# Redesigning a minibinder for a Lentzea SRPBCC protein

The binder covered a mixed surface on an SRPBCC domain-containing protein from Lentzea: helices bearing nonpolar and acidic side chains, together with neighbouring strand and loop residues. All structures and binding outcomes here are computational predictions, not measured results.

Target sequence: MDRIERDVLINASRRRVWDALTSAVHGTGRGVTEKVEPESFLSWRRPGPLGPDPVPGNATLVEFTLTPADGGTLLQVVESGFTQLDLPPEEQERYAAGNVGGWGRELDELREHLEK

Starting binder sequence: SEAQIERDKAELRELQRQFDARMRRLRASSDKAEHRRLIAELKSLVAQIEAVLRRLAAAGASGSDFDPGAIAPGSAILGIKFLERKYLQ

A model of the two together, with the target as the first chain:
């Protein structure tokens, strides 16, 4: 599995979602943002499970997309590059599967914060 | 409780910082005795991280501050096995 995705519909403006998202990403203190389209797209190259540095063999790419939806914002996250990790294929898939659940939890927490 | 969840999250952040520091030292070191010590410390840190993650999961809480790739139990253990092969062979 080289690509996973999750999304959440947030009852908040794209600006509020964008500000919270960028604050959360920068707050991790990990990885490097690579492409920024304010209020619509953010890509973030982040370290994998083998240490803090997003170097070959220990990096994935995360892409966030914000689109208007039903009076709010659809936030989609796509993570890719798991097959480039320096792990056996079975562990690459386990890591990817865990990140699917993890993104679900992180996106739900972000939505709850914004919809207070 | 919310207070316990926040304490566990703070512990997890500290454990992650400690893990990252050992990884950086491991990559910078050419001393085999130091490699053995660092890998032993990393294994201990992974076990502690797993324990915290289990407590957080039992409480229905996220394991990370917007970082779902924080060390997952199975992947971290197998990552250590690859490090042992690479540095301790």
């Amino acid at each position: 599995m080289d690509r996973i995705e999750r999304d959440v519909l947030i009852n908040a403006s794209r600006r509020r979602v964008w500000d919270a998202l960028t604050s959360a990403v920068h707050g991790t203190g990990r990885g490097v943002t690579e492409k920024v389209e304010p209020e619509s797209f953010l890509s973030w190259r982040r370290p994998g499970p083998l240490g803090p540095d997003p170097v070959p063999g220990n990096a994935t790419l995360v892409e966030f997309t914000l689109t208007p939806a039903d009076g709010g914002t659809l936030l989609q996250v796509v993570e890719s590059g798991f097959t480039q990790l320096d792990l056996p294929p079975e562990e690459q898939e386990r890591y990817a599967a865990g990140n699917v659940g993890g993104w679900g939890r992180e996106l739900d927490e972000l939505r709850e914060h914004l919809e207070k | 409780s919310e207070a316990q969840i926040e304490r566990d999250k703070a512990e997890l952040r500290e454990l992650q910082r400690q893990f990252d520091a050992r990884m950086r030292r491991l990559r910078a070191s050419s001393d085999k005795a130091e490699h053995r010590r660092l890998i032993a410390e990393l294994k201990s840190l992974v076990a502690q991280i797993e324990a915290v993650l289990r407590r957080l999961a039992a409480a229905g809480a996220s394991g990370s501050d917007f970082d779902p790739g924080a060390i997952a139990p199975g992947s971290a253990i197998l990552g250590i096995k690859f490090l042992e092969r690479k540095y301790l062979q």

In the 89-residue binder, helix 1 lay against the target loop spanning L50 to D53. A binder loop placed F66 among nonpolar target side chains, and L78 in helix 3 rested on target E91. Each round altered the working design, the best sequence up to that point. Residues belong to the binder unless assigned to the target.

## Round 1: D20F+R27A+L78Y

D20F+R27A+L78Y made binding less likely, by the model. In helix 1, D20 and R27 had formed salt bridges with target R30 and D53, which phenylalanine and alanine cannot make. That loss may have mattered, but the variant could not be placed reliably.

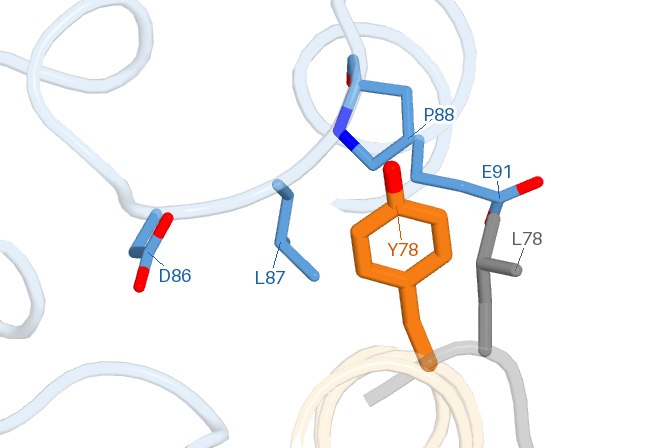
L78Y overlaid on the earlier pose near target P88 and E91, with the old side chain gray, the new one orange and target residues blue. In every panel, a dashed line is a polar contact in that particular model; the discussion ignores those that don't recur across predictions.

## Round 2: F19N+G69R+L78M

With F19N+G69R+L78M, the model again judged binding less likely. F19 in helix 1 and G69 in the loop had only grazed the target, while L78 had leaned on target E91. No dependable pose emerged to explain the decline.

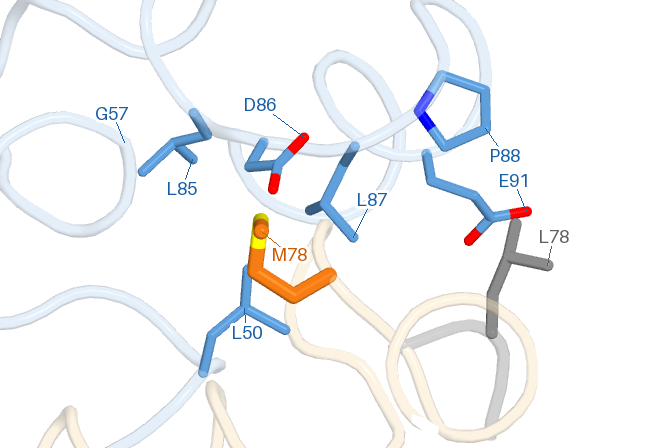
L78M overlaid on the earlier pose near target L87, P88 and E91.

## Round 3: D65E+L78R

D65E+L78R was far more likely to bind, by the model, and became the working design. R78 kept the packing against target E91 and added a salt bridge, whereas loop residue E65 only brushed target E106. Charge pairing at 78 was a plausible cause, though neither substitution was tested alone. Elsewhere, R27 lost its salt bridge to target D53.

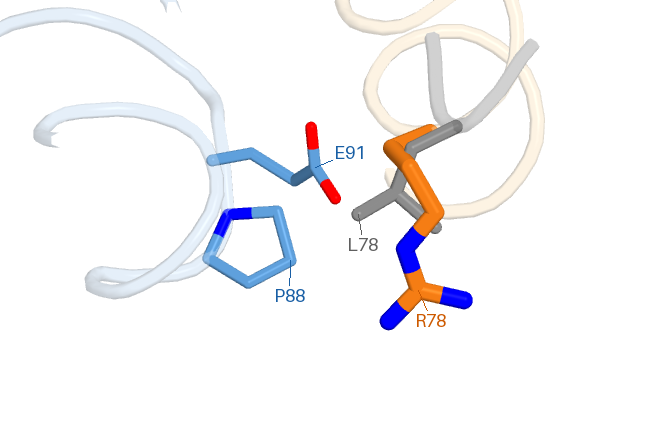
L78R beside target P88 and E91.

## Round 4: Q18R+A70G+R78M

With Q18R+A70G+R78M, the predicted likelihood of binding fell sharply. Q18 in helix 1 and A70 in the loop had made little or no contact, so suspicion fell on removing the charge that paired with target E91. The new pose was uncertain.

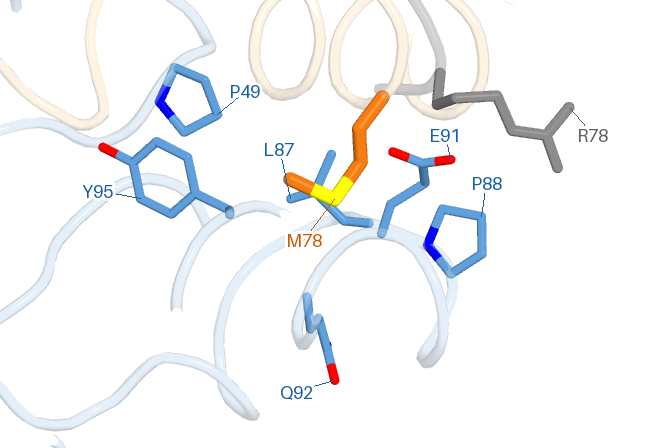
R78M overlaid on the earlier pose near target E91 and Y95.

## Round 5: A57E+F82Y

The model rated A57E+F82Y far less likely to bind. A57 in helix 2 had made no lasting contact, and F82 in helix 3 had packed against target D86. Without a reliable new pose, the contacts offered no explanation.

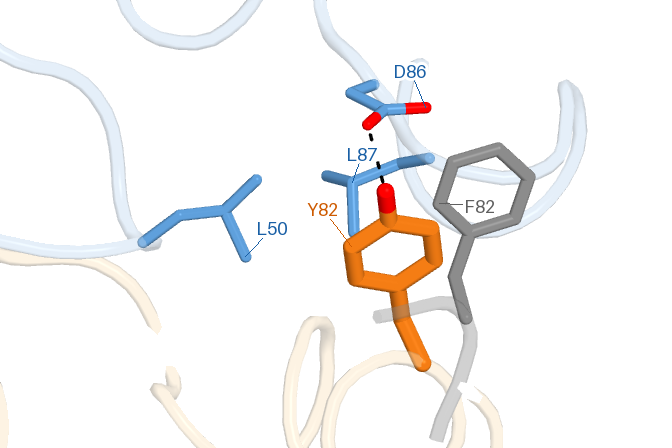
F82Y beside target L50, D86 and L87.

## Round 6: A57E+R78M

A57E+R78M also left binding far less likely in the model. The pose was unresolved, but methionine could not have preserved the salt bridge to target E91. A57E may have contributed too.

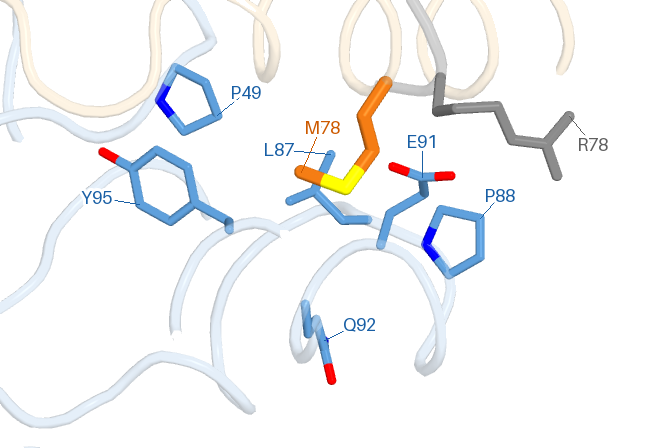
R78M overlaid on the earlier pose near target L87, E91 and Y95.

## Round 7: R24A+G74Q+F82M

After R24A+G74Q+F82M, binding was predicted to be far less likely. Alanine removed a helix 1 side chain that had packed on target P52 and paired with target D53. In helix 3, G74 had skimmed target E91 and F82 had met target D86. With no trustworthy pose, the effects could not be separated.

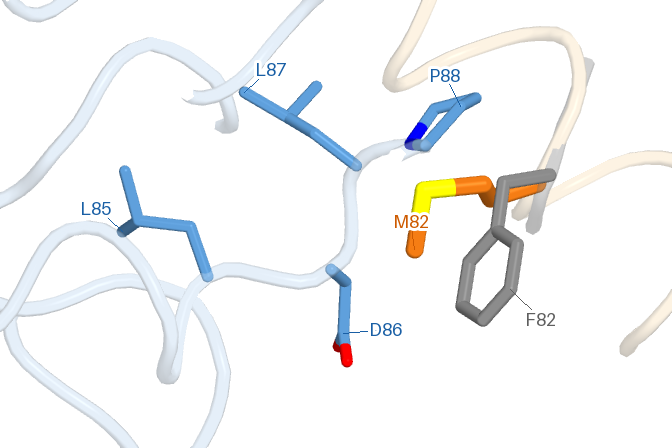
F82M overlaid on the earlier pose near target D86, L87 and P88.

## Round 8: A72D+F82Y

A72D+F82Y made binding more likely, by the model, and was carried forward. The binder shifted, and loop position 72 gave up its packing on target Y95. Y82 lay against target D86, L87 and P88 and hydrogen-bonded to the backbone of the first, a bond unavailable to phenylalanine's side chain. Since F82Y had fared poorly alongside A57E, any benefit apparently depended on its partners.

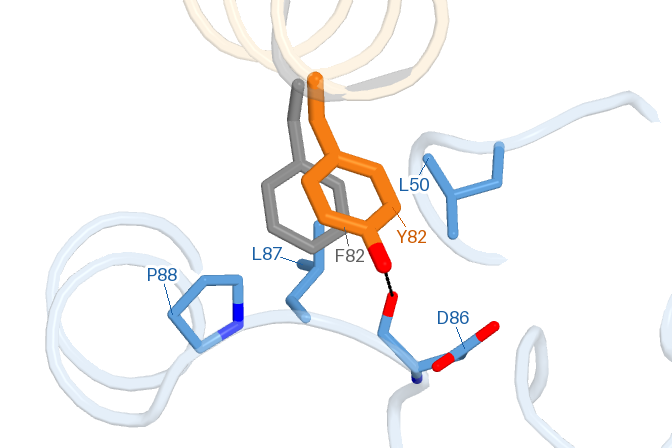
F82Y near target D86, L87 and P88, with the old binder overlaid on the new pose.

## Round 9: P68L+D72F+S75D

By the model, P68L+D72F+S75D was far less likely to bind. In a shifted pose, F72 gained packing and D75 in helix 3 paired with target R46. However, loop position 68 lost its contact with target W44 and its backbone hydrogen bond to target R46. Proline's rigid ring may have held a loop shape worth more than the additions.

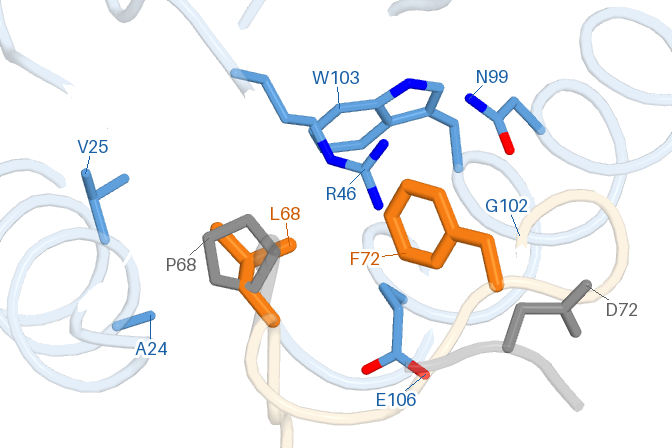
P68L+D72F near target A24, V25, R46 and W103.

## Round 10: H35I+A57E+R78M

H35I+A57E+R78M raised the modelled likelihood of binding and entered the working design. Neither helix 2 position, 35 or 57, made steady contact. R78 had by now moved to target R94, so there was no salt bridge to forfeit. M78 packed on target E91 and Y95, while R85 took up the pairing with target E91. This altered setting may explain the contrast with earlier methionine variants.

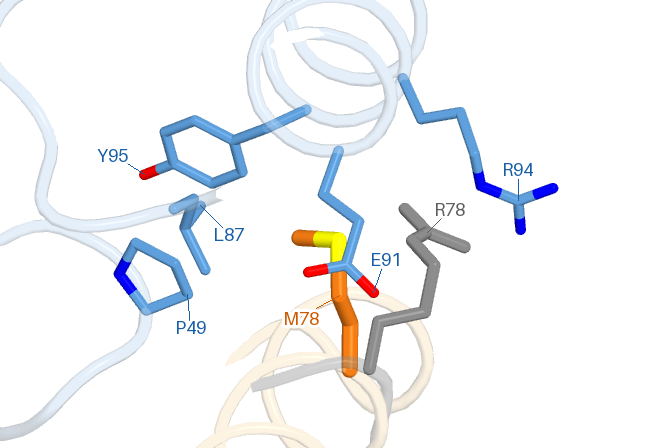
R78M beside target E91, R94 and Y95.

## Round 11: A3E+E11R

A3E+E11R left the predicted chance of binding about the same and was not kept. Both helix 1 positions lacked steady target contact before and after, consistent with their tolerance of new charges.

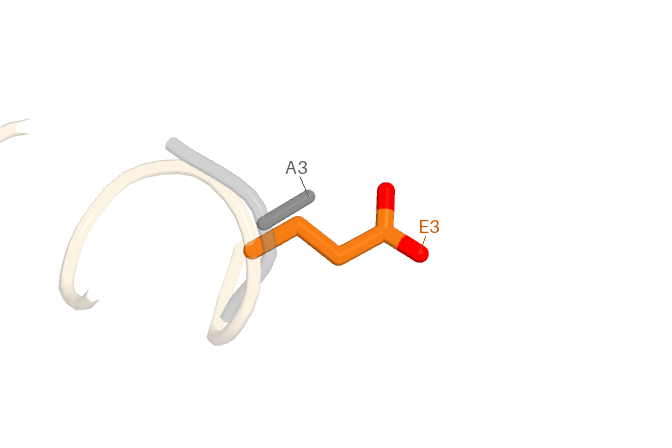
A3E, with no target residue near enough to draw.

## Round 12: M78N+Y82S

With M78N+Y82S, binding became less likely in the model. M78 had covered target E91 and Y95, and Y82 had covered target L50 and D86 through P88. The smaller, polar replacements scarcely reached the surface, suggesting that helix 3 needed bulk here.

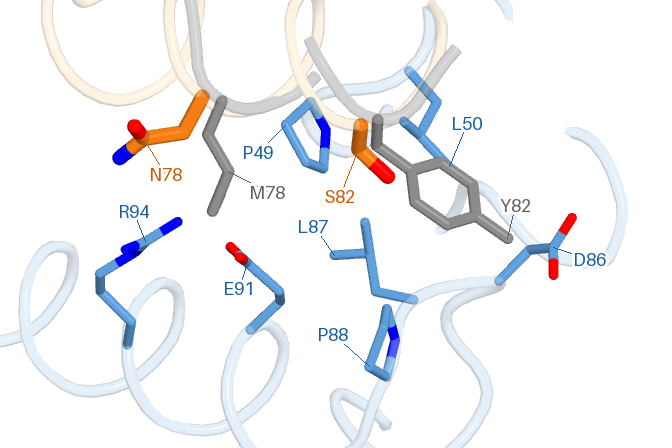
M78N+Y82S near target L50, L87, E91 and R94.

## Round 13: G63Q+L83V

G63Q+L83V was much less likely to bind, according to the model. L83 in helix 3 had packed on target L50, a contact the shorter valine lost. Loop residue G63 had hardly met target E109, but replacing glycine could also have restricted the backbone.

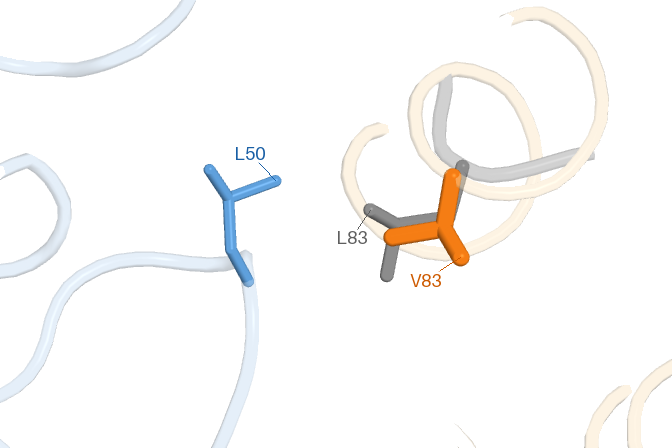
L83V beside target L50.

## Round 14: R24V+G69A+I71L

The model gave R24V+G69A+I71L a far lower chance of binding. Valine lost arginine's packing on target P52 and its salt bridge to target D53. In the shifted pose, A69 lacked glycine's backbone hydrogen bonds to target T28 and R30, while loop position 71 stayed peripheral. The losses at either 24 or 69 could have been responsible.

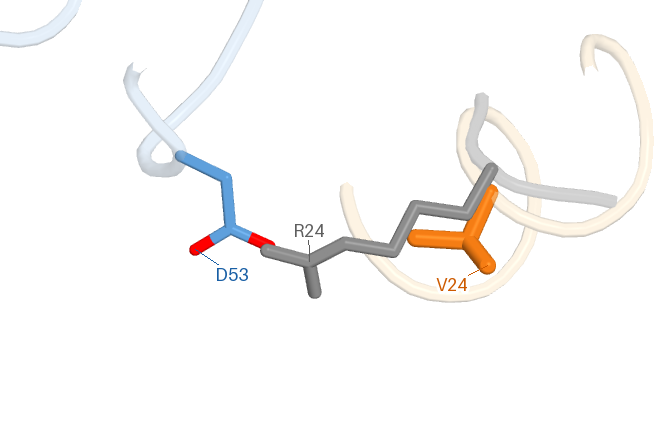
R24V near target D53, with the old binder overlaid on the new pose.

## Round 15: M23L+P73L

M23L+P73L made binding far less likely, by the model. Leucine retained methionine's contacts from helix 1 to target L50, G51 and P52, and position 73 had no steady contact in either form. Y82 slipped off target D86, but the contacts explained little. Losing proline may have disturbed the start of helix 3.

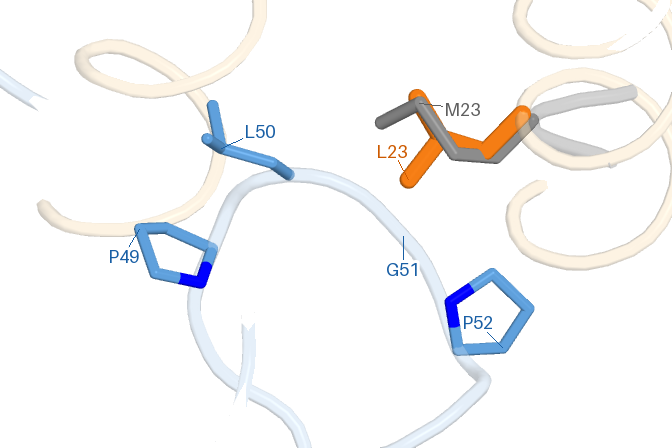
M23L beside target L50, G51 and P52.

## Round 16: D67E+Y82N

With D67E+Y82N, the computed likelihood of binding dropped steeply. Despite keeping the charge, the longer E67 lost the loop's hydrogen bonds to target T28 and E106. N82 hydrogen-bonded to target D86 but lacked tyrosine's broad packing. Side-chain shape may have mattered at both sites.

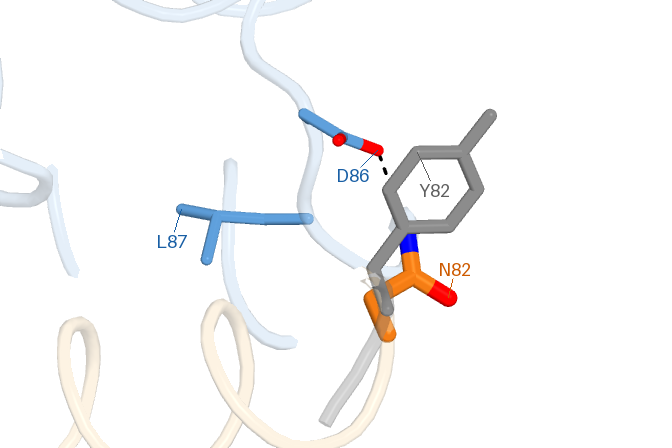
Y82N near target D86 and L87, with the old binder overlaid on the new pose.

## Round 17: F66Y+L83M

F66Y+L83M came out far less likely to bind in the model. M83 still packed on target L50, but Y66 lost contact with target L21. A hydroxyl may have suited that nonpolar patch poorly, although its effect was not isolated.

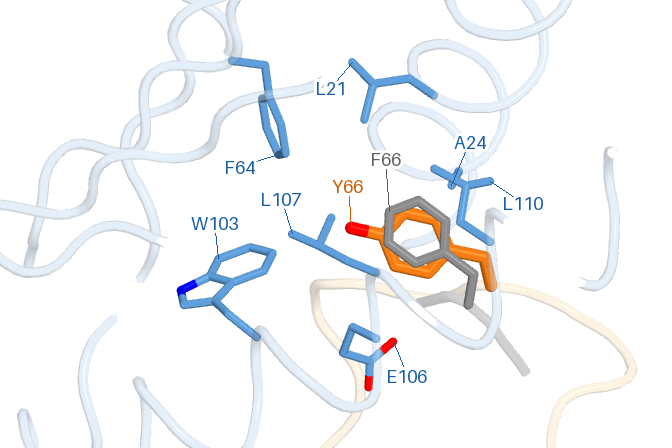
F66Y among target L21, A24, E106 and L110.

## Round 18: Y82R+R85L

Y82R+R85L lowered the predicted chance of binding. R82 kept much of tyrosine's packing and gained a salt bridge to target D86, but L85 in helix 3 lost the one to target E91. The binder also shifted, breaking the bond from D67 to target T28. The gains apparently did not cover the losses.

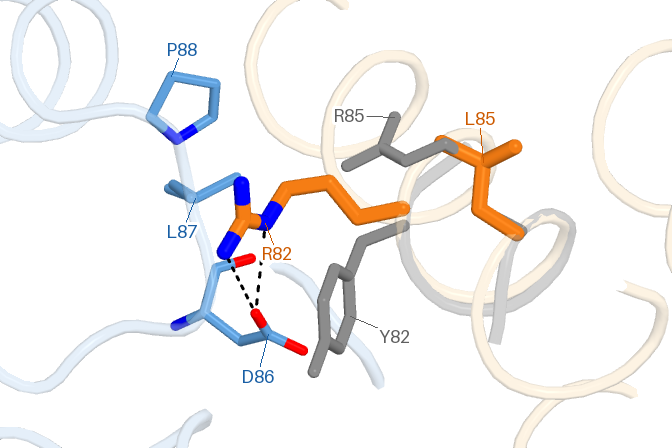
Y82R+R85L near target D86, L87 and P88, with the old binder overlaid on the new pose.

## Round 19: I71L+S75D

I71L+S75D was about as likely to bind as the working design, by the model, and was not adopted. Position 71 still brushed target R30, and 75 still packed on target Y95. This tolerance suggested that other substitutions drove the declines in rounds 9 and 14.

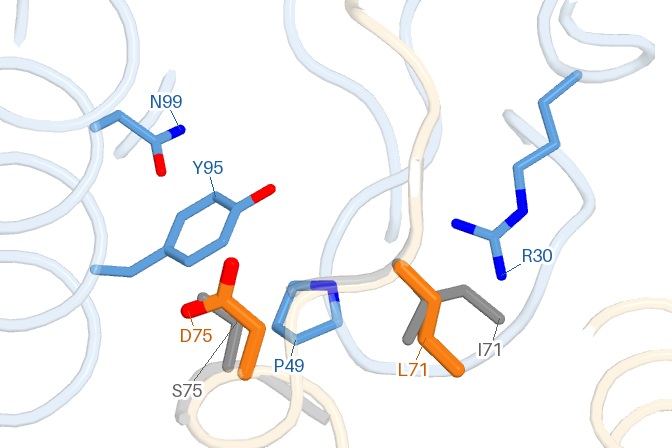
I71L+S75D near target R30 and Y95.

## The final design and what the target favors

The best design, reached in round 10, carried H35I+A57E+D65E+A72D+L78M+F82Y. By the model, it was far more likely to bind than the start, and its interface was predicted with confidence.

Final binder sequence: SEAQIERDKAELRELQRQFDARMRRLRASSDKAEIRRLIAELKSLVAQIEAVLRRLEAAGASGSEFDPGAIDPGSAIMGIKYLERKYLQ

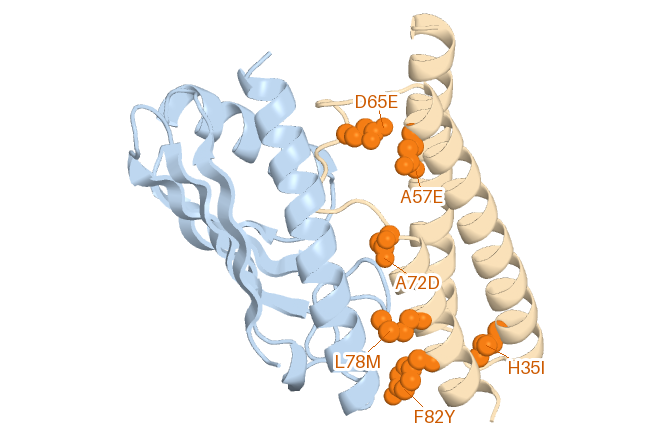
The final complex, with the target pale blue, the binder pale orange and side chains differing from the start as orange spheres.

The predictions favored three contact regions. In helix 1, acidic D20 and basic R24 paired with target R30 and D53, while nonpolar M23 covered target L50 to P52. In the loop, they favored phenylalanine at 66 against target L21 and L110, a short acid at 67, proline at 68 and glycine at 69. In helix 3, they favored substantial packing side chains in M78, Y82 and L83, plus an arginine to pair with target E91, finally supplied by R85.

Variants that shrank these helix 3 side chains, removed R24 or altered positions 66 to 69 were predicted to fare worse, even when the changes looked conservative. Because substitutions always came in groups, these preferences remained inferences, and those at 78 and 82 appeared to depend on the surrounding sequence and pose.